# Changing a nanobody against a HIT family protein

The target is a HIT family protein from Pseudomonadota.

Target sequence: MFTLHPQLANDCAVVGDYPICRVLLNKQFSQFPWLILVPKRTALRDLTDMPEQDYLPVMEEVRAAHDGLRDLTGADKMNMGAIGNMVPQLHIHLIARFKDDACWPKPVWGNAEAIPYDADALVKMVETLRETLDVTLVSE

Starting nanobody, numbered sequentially along the chain: QVQLQESGGGLVQAGGSLRLSCVASGRISNINNWVWFRQAPGKERKFVAAIIFFSTYYAESVKGRFTISRDNAKNTVHLQMNSLKPEDTAVYYCHSRVSGERGSYWGKGTQVTVSS

Backbone model:
């Protein structure tokens, strides 16, 4: 049974689901539109733990989210990564970057201060992302 | 395809106020990001304030004195500058990004001069 890691649940808002990935918004860094995709599979730690048949479908979902976020934000560059040293559940970061953002050209990890969304901004941002990314709502 | 035009600069005494405006015109779909930068003589261009989607941000040097706001119906962003100091003297630039387009747009700048 798939269960989202508690740290991801705490730090993120649920945007919605693709067939395989749950799409999250990192709510701790409002200045960098920052999605996190989590394949809804058990016991995945690293990319190569995925069943082989999931590689292409997951990458198509990553591409869809990547392109949607880039187009929405007008980002100069998209950053993509899977790190997982603190939260070992496999999760894929997609981050909109701007040449004038707070830490360009450095990666955001370790180089930017957290500026969380306020409650109203978070709701509106999640609604905008749901429309843009064409995700299925996750029922409570 | 988008042109940005700043206005509202000028000369003001320390402690005074100014309100800058930046209007976008041309082929506009959605503008979700508005940023004000400033450049003092001989210095690098520096961040002042931003609206990124539904959130606002300020450089530490202007927090509590400057307020960024927008009027989406008029494709306009404003910067209300209160309690102005001589170190706020700079050319102020408007910058934006448009949904579905590559790149960004810059205004030509408006001079703000704060005398002691």

All structures here, and every gain, loss or tie in binding, are computational estimates rather than measurements.

## Trial 1: I52->Y and R97->Y

Changing I52->Y in CDR2 and R97->Y in CDR3 sharply decreases predicted affinity relative to the parent, the best design so far. In the parent, I52 rests against target Q31. R97 forms salt bridges with target D76 and D100, hydrogen bonds to the G74 backbone and lies against F98. The variant has no reliable pose. Tyrosine cannot supply the positive charge those aspartates favor, which is a plausible cause, though the extra bulk at 52 may also matter. The starting design remains the parent.

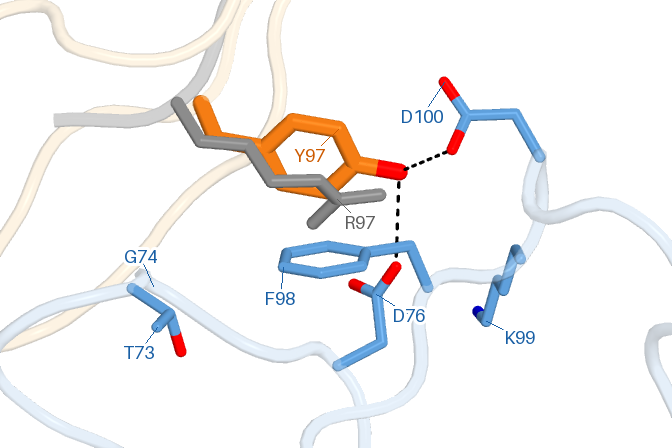
R97->Y near target D76, F98 and D100, with the old side chain in gray, the new one in orange and target residues in blue. These views use one predicted model apiece and draw its polar contacts as dashes; the text goes by what most predictions agree on, which may be fewer bonds.

## Trial 2: F53->L and Y57->H

Together, F53->L and Y57->H in CDR2 are predicted to stabilize the complex. L53 keeps the phenylalanine's contacts with target L72 and M125 but not T73. H57 still lies against target S30 and Q31, while giving up the tyrosine's reach to I115 and its hydrogen bonding to Q31.

The gains appear elsewhere: binder N33 hydrogen bonds to the target T73 backbone, I52 reaches target P33, and F54 reaches target T128. Smaller side chains may let the loops settle closer, though neither change can be credited alone. Both carry forward into the new parent.

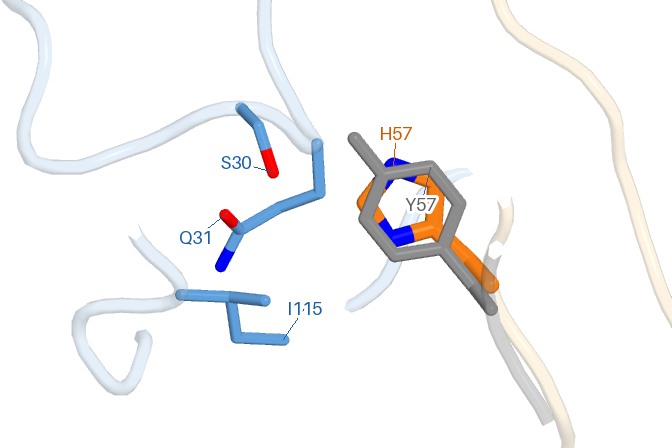
Y57->H beside target S30, Q31 and I115.

## Trial 3: N32->V and S99->L

With N32->V in CDR1 and S99->L in CDR3, predicted affinity decreases steeply. Binder N32 and S99 both hydrogen bond to the backbone of target L72. Their replacements offer only nonpolar contact, V32 with target T73 and L99 with L72. Removing both bonds may leave that stretch of backbone covered without a polar partner. The parent is unchanged.

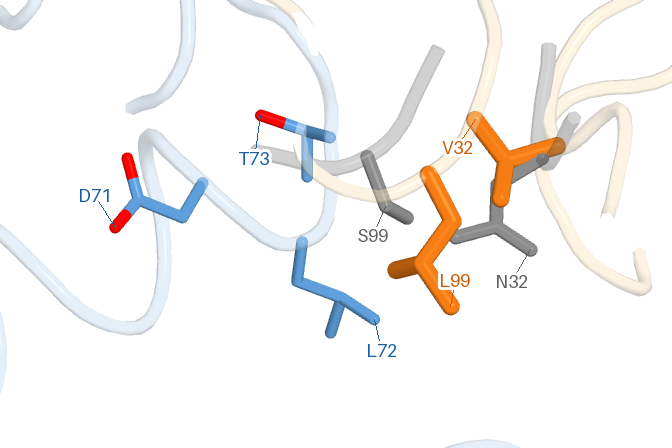
S99->L and N32->V around target D71, L72 and T73.

## Trial 4: R97->E and G100->K

The CDR3 pair R97->E and G100->K is predicted to destabilize the complex greatly, and no dependable pose emerges. Glutamate at 97 would put a negative charge where arginine pairs with target D76 and D100. Binder G100 makes a backbone-to-backbone hydrogen bond with target D71, which may rely on glycine's small size and flexibility. Either change could be responsible, and neither is kept.

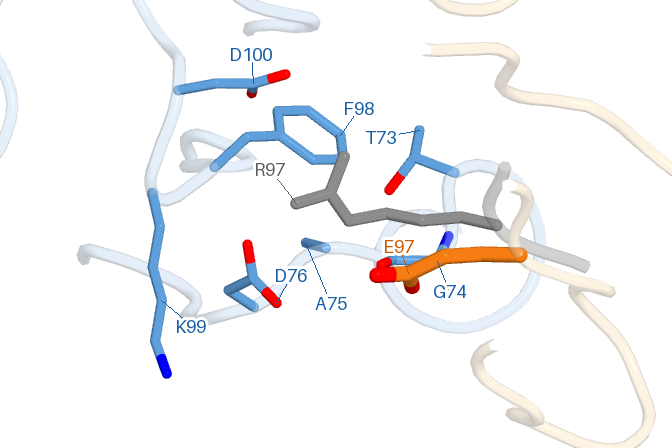
R97->E near target G74, D76 and D100.

## Trial 5: N32->I and I52->T

A large decrease in predicted affinity follows N32->I and I52->T. Isoleucine cannot make the side-chain hydrogen bond from binder N32 to target L72. Threonine offers less nonpolar surface than I52 does to target Q31 and P33. With no trustworthy pose, these are only candidate explanations, and the parent stays.

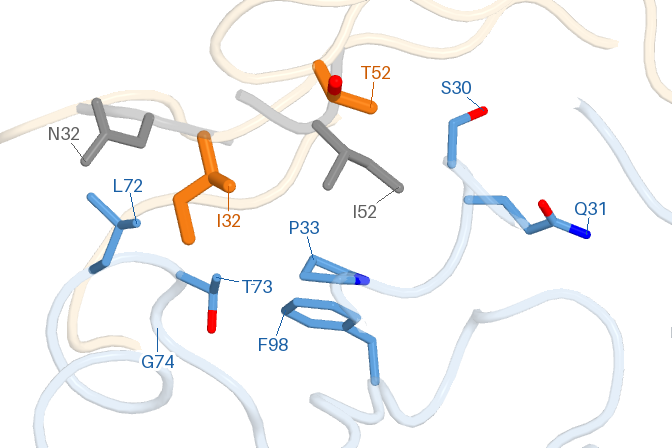
I52->T and N32->I near target Q31, P33, L72 and T73.

## Trial 6: V35->R and F54->G

V35->R in CDR1 and F54->G in CDR2 are predicted to destabilize the complex severely, leaving its pose uncertain. Binder V35 only grazes target D100, whereas F54 covers A121, K124, M125 and T128 on a target helix. Glycine removes that whole ring, a likely cost. Arginine at 35 might pair with the aspartate, but it could also crowd the interface. Both changes are dropped.

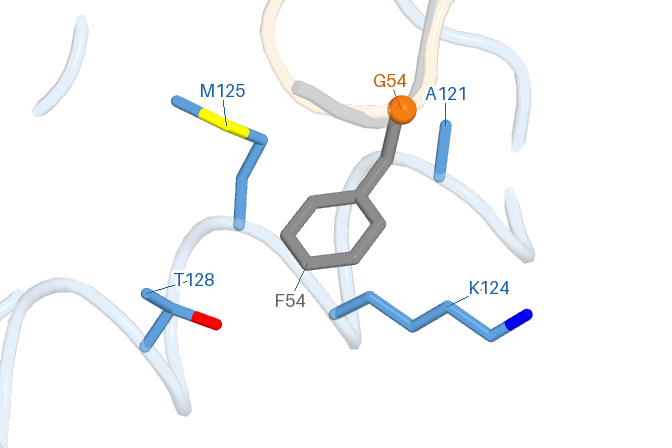
F54->G, laid onto the parent's pose, with target A121, K124, M125 and T128.

## Trial 7: N32->D and R97->Y

Predicted affinity decreases heavily with N32->D and R97->Y, and the placement of the binder is unresolved. Aspartate lacks the amide donor that binder N32 can offer the target L72 backbone, and it adds negative charge near target D71. Tyrosine at 97 again removes the salt bridges. Its failure with two different partners suggests that the arginine matters. The parent is retained.

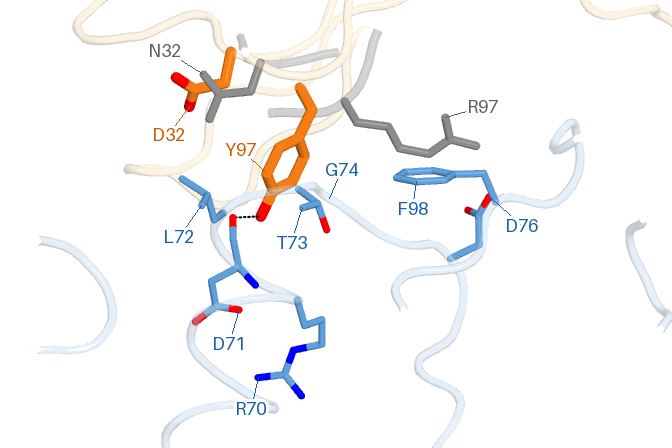
R97->Y and N32->D near target D71, L72, G74 and D76.

## Trial 8: I52->T and E101->H

Combining I52->T with E101->H in CDR3 is predicted to destabilize the complex by a wide margin. There is no credible pose to inspect. Binder E101 merely brushes target G74 in the parent, so suspicion falls on the loss of I52 against target Q31 and P33, a change shared with trial 5. Neither change carries forward.

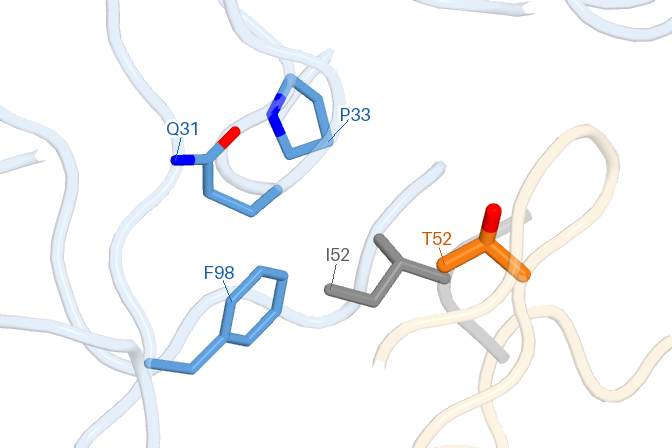
I52->T, laid onto the parent's pose, with target Q31, P33 and F98.

## Trial 9: F54->W and R97->S

F54->W with R97->S brings a large decrease in predicted affinity and no settled pose. Serine has neither the reach nor the charge to bridge target D76 and D100. Tryptophan may be too large for the helix surface around target M125, but the loss of R97 could explain the result by itself. The parent stands.

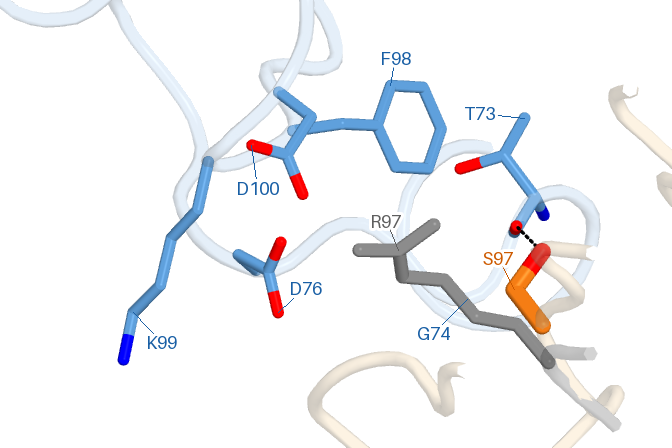
R97->S near target D76, F98 and D100.

## Trial 10: I28->T and S55->T

For I28->T in CDR1 and S55->T in CDR2, predicted affinity decreases. Position 28 has no consistent target contact in either form, and T55 touches target Y117 just as serine does. However, binder I52 loses its contacts with target Q31 and P33. The branched threonine at 55 may nudge CDR2 out of place, although an indirect effect from 28 is possible. Both are discarded.

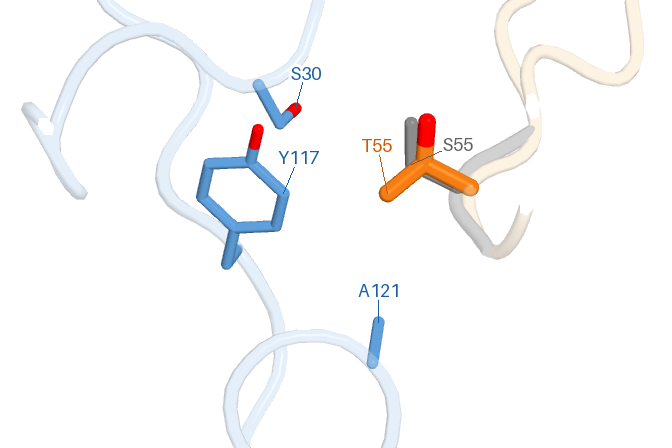
S55->T beside target S30, Y117 and A121.

## Trial 11: L53->Y and S99->G

The complex is predicted to be strongly destabilized by L53->Y and S99->G, with no convincing pose. Binder L53 sits against target L72 and M125. Phenylalanine fits there in the starting design, so any trouble with tyrosine probably involves its hydroxyl more than its ring. Glycine also removes the serine hydroxyl available to bond with the target L72 backbone. The parent is kept.

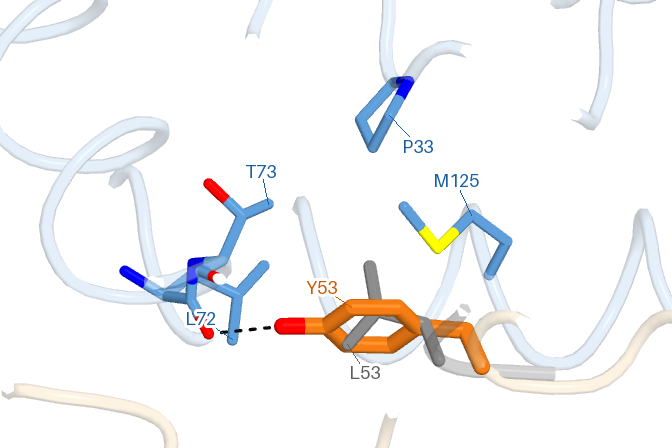
L53->Y among target P33, L72, T73 and M125.

## Trial 12: N33->Q and S55->T

Making N33->Q in CDR1 alongside S55->T decreases predicted affinity drastically, and the pose is unreliable. In the parent, N33 hydrogen bonds to the target T73 backbone and touches F98, while S55 meets target Y117. The longer glutamine may miss that hydrogen bond, and threonine was already part of an unfavorable pair in trial 10. This variant is set aside.

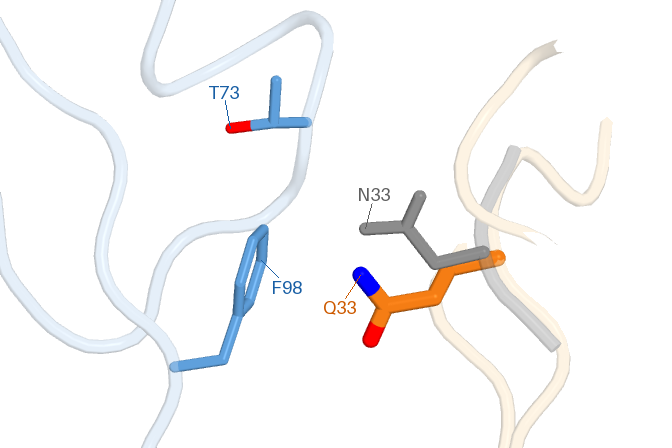
N33->Q near target T73 and F98.

## Trial 13: N33->Q and S55->P

When N33->Q is paired with S55->P, predicted affinity increases. Q33 loses the bond to target T73 and only skims F98 and D100. P55 extends the serine's contact with target Y117 to include S30 and A121. Binder N32 also picks up contact with target T73, while R97 loses some with G74.

This variant differs from trial 12 only at 55, so proline is clearly favored over threonine in this background. Its ring probably fills the space better and may stiffen CDR2. Whether Q33 helps is unknown. Both changes enter the new parent.

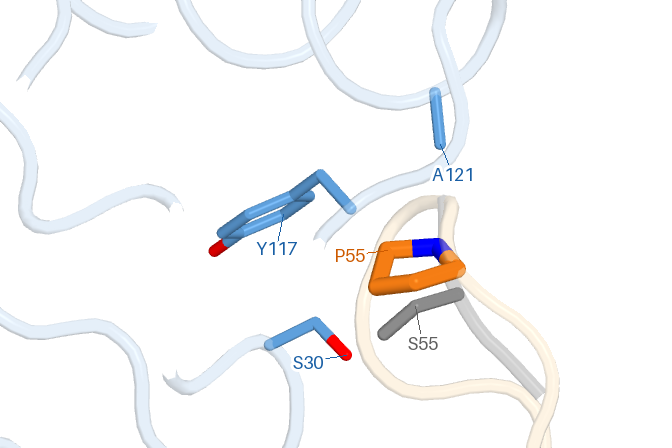
S55->P beside target S30, Y117 and A121.

## Trial 14: F54->H and H57->Y

F54->H and H57->Y are predicted to destabilize the complex substantially, and no clear pose remains. Binder H57 touches target S30 and Q31 and hydrogen bonds to the S30 backbone, but tyrosine also occupies that spot in the starting design. That makes F54->H the stronger suspect, since a smaller, polar ring may suit target A121 and M125 poorly. The parent does not change.

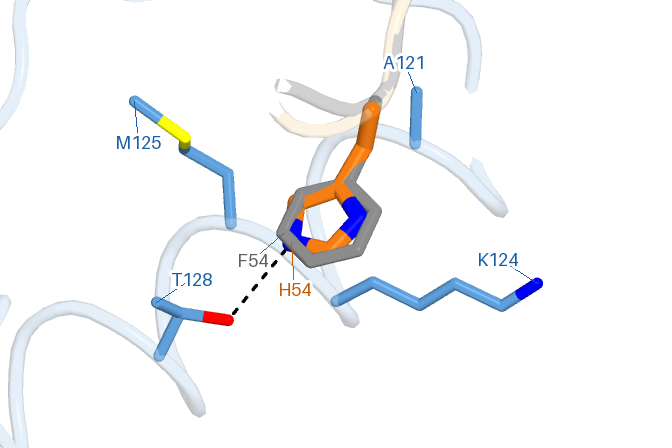
F54->H with target A121, K124, M125 and T128.

## Trial 15: S99->F and R102->N

The CDR3 changes S99->F and R102->N decrease predicted affinity. F99 lies against target D71 and L72 but loses the hydrogen bond to the L72 backbone, and binder N32 loses contact with target T73. N102 removes a positive charge close to target R70 without forming any lasting contact. Any relief from repulsion seems too small to offset the losses, so neither is kept.

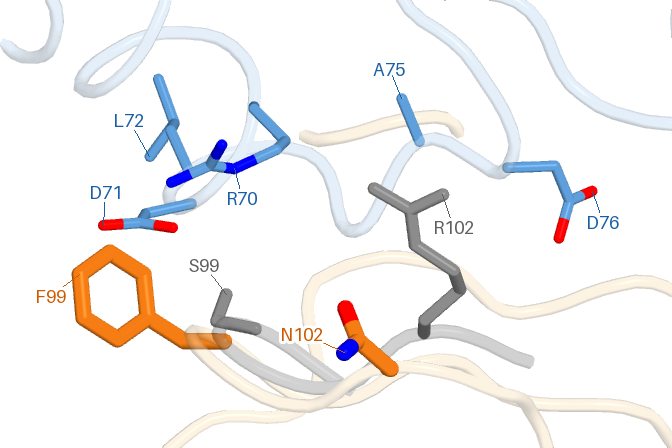
S99->F and R102->N near target R70, D71 and L72.

## Trial 16: P55->G and R102->L

Predicted affinity decreases markedly with P55->G and R102->L, and the binder has no well-defined pose. Leucine removes the like charge near target R70, which should be harmless electrostatically. Glycine strips away the ring that meets target S30, Y117 and A121 and loosens the loop, making it the likelier cause. The parent holds.

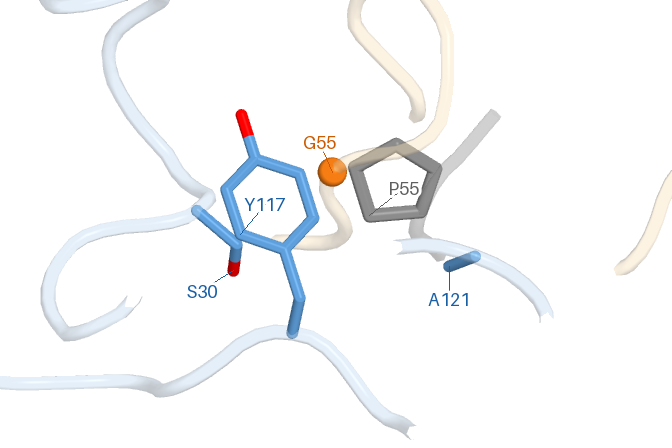
P55->G beside target S30, Y117 and A121.

## Trial 17: N32->V and E101->L

N32->V together with E101->L is predicted to stabilize the complex. V32 keeps the contact with target T73 but gives up the hydrogen bond to L72, and binder S99 switches its hydrogen bond from the target L72 backbone to that of D71. L101, like the glutamate, scarcely reaches target G74.

The contacts do not readily explain the gain, though removing a negative charge near an acidic part of the target may help. N32->V also appeared in trial 3, so its effect seems to depend on context, perhaps on keeping S99. Both changes carry forward.

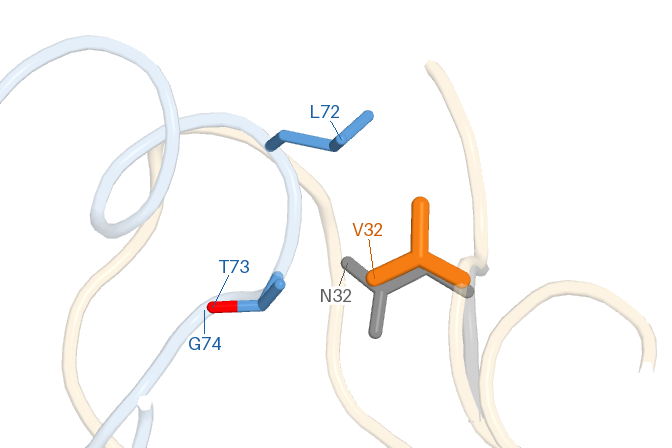
N32->V near target L72, T73 and G74.

## The final design

The best design overall comes from trial 17 and carries N32->V, N33->Q, F53->L, S55->P, Y57->H and E101->L. Its predicted affinity is far higher than that of the starting design, and its interface is modelled with confidence.

Final sequence: QVQLQESGGGLVQAGGSLRLSCVASGRISNIVQWVWFRQAPGKERKFVAAIILFPTHYAESVKGRFTISRDNAKNTVHLQMNSLKPEDTAVYYCHSRVSGLRGSYWGKGTQVTVSS

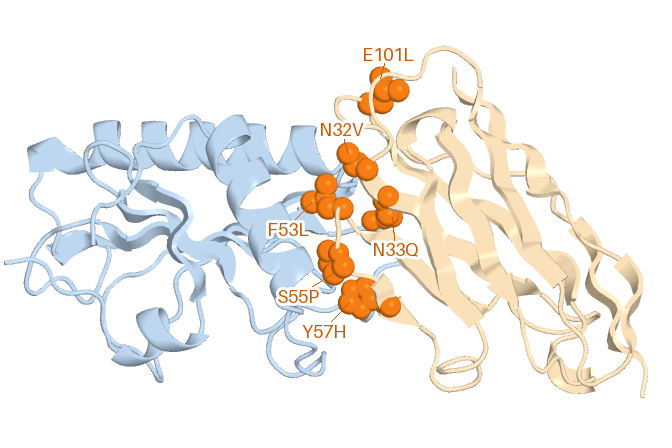
The whole final complex, with the target in pale blue, the binder in pale orange and the side chains that differ from the start as orange spheres.

## What this target wants from a binder

Because every trial pairs two changes, preferences at single positions are inferences. In CDR3, the predictions favor arginine at 97, bridging target D76 and D100. They also favor serine at 99 and glycine at 100, which hydrogen bond to the target D71 backbone in the final design.

In CDR2, they favor closely fitting nonpolar side chains: I52 on target Q31 and P33, L53 on L72 and M125, F54 on the helix from A121 to T128, and P55 on S30, Y117, A121 and M125. Binder H57 meets target S30 and Q31, V32 rests on target T73, and framework F37 lies against target D100.

The predictions argue against losing the charge at 97, removing the hydroxyl at 99, replacing I52 or F54, or putting threonine or glycine at 55. In these designs, extra nonpolar contact at 99 does not appear to make up for a lost hydrogen bond to the target backbone.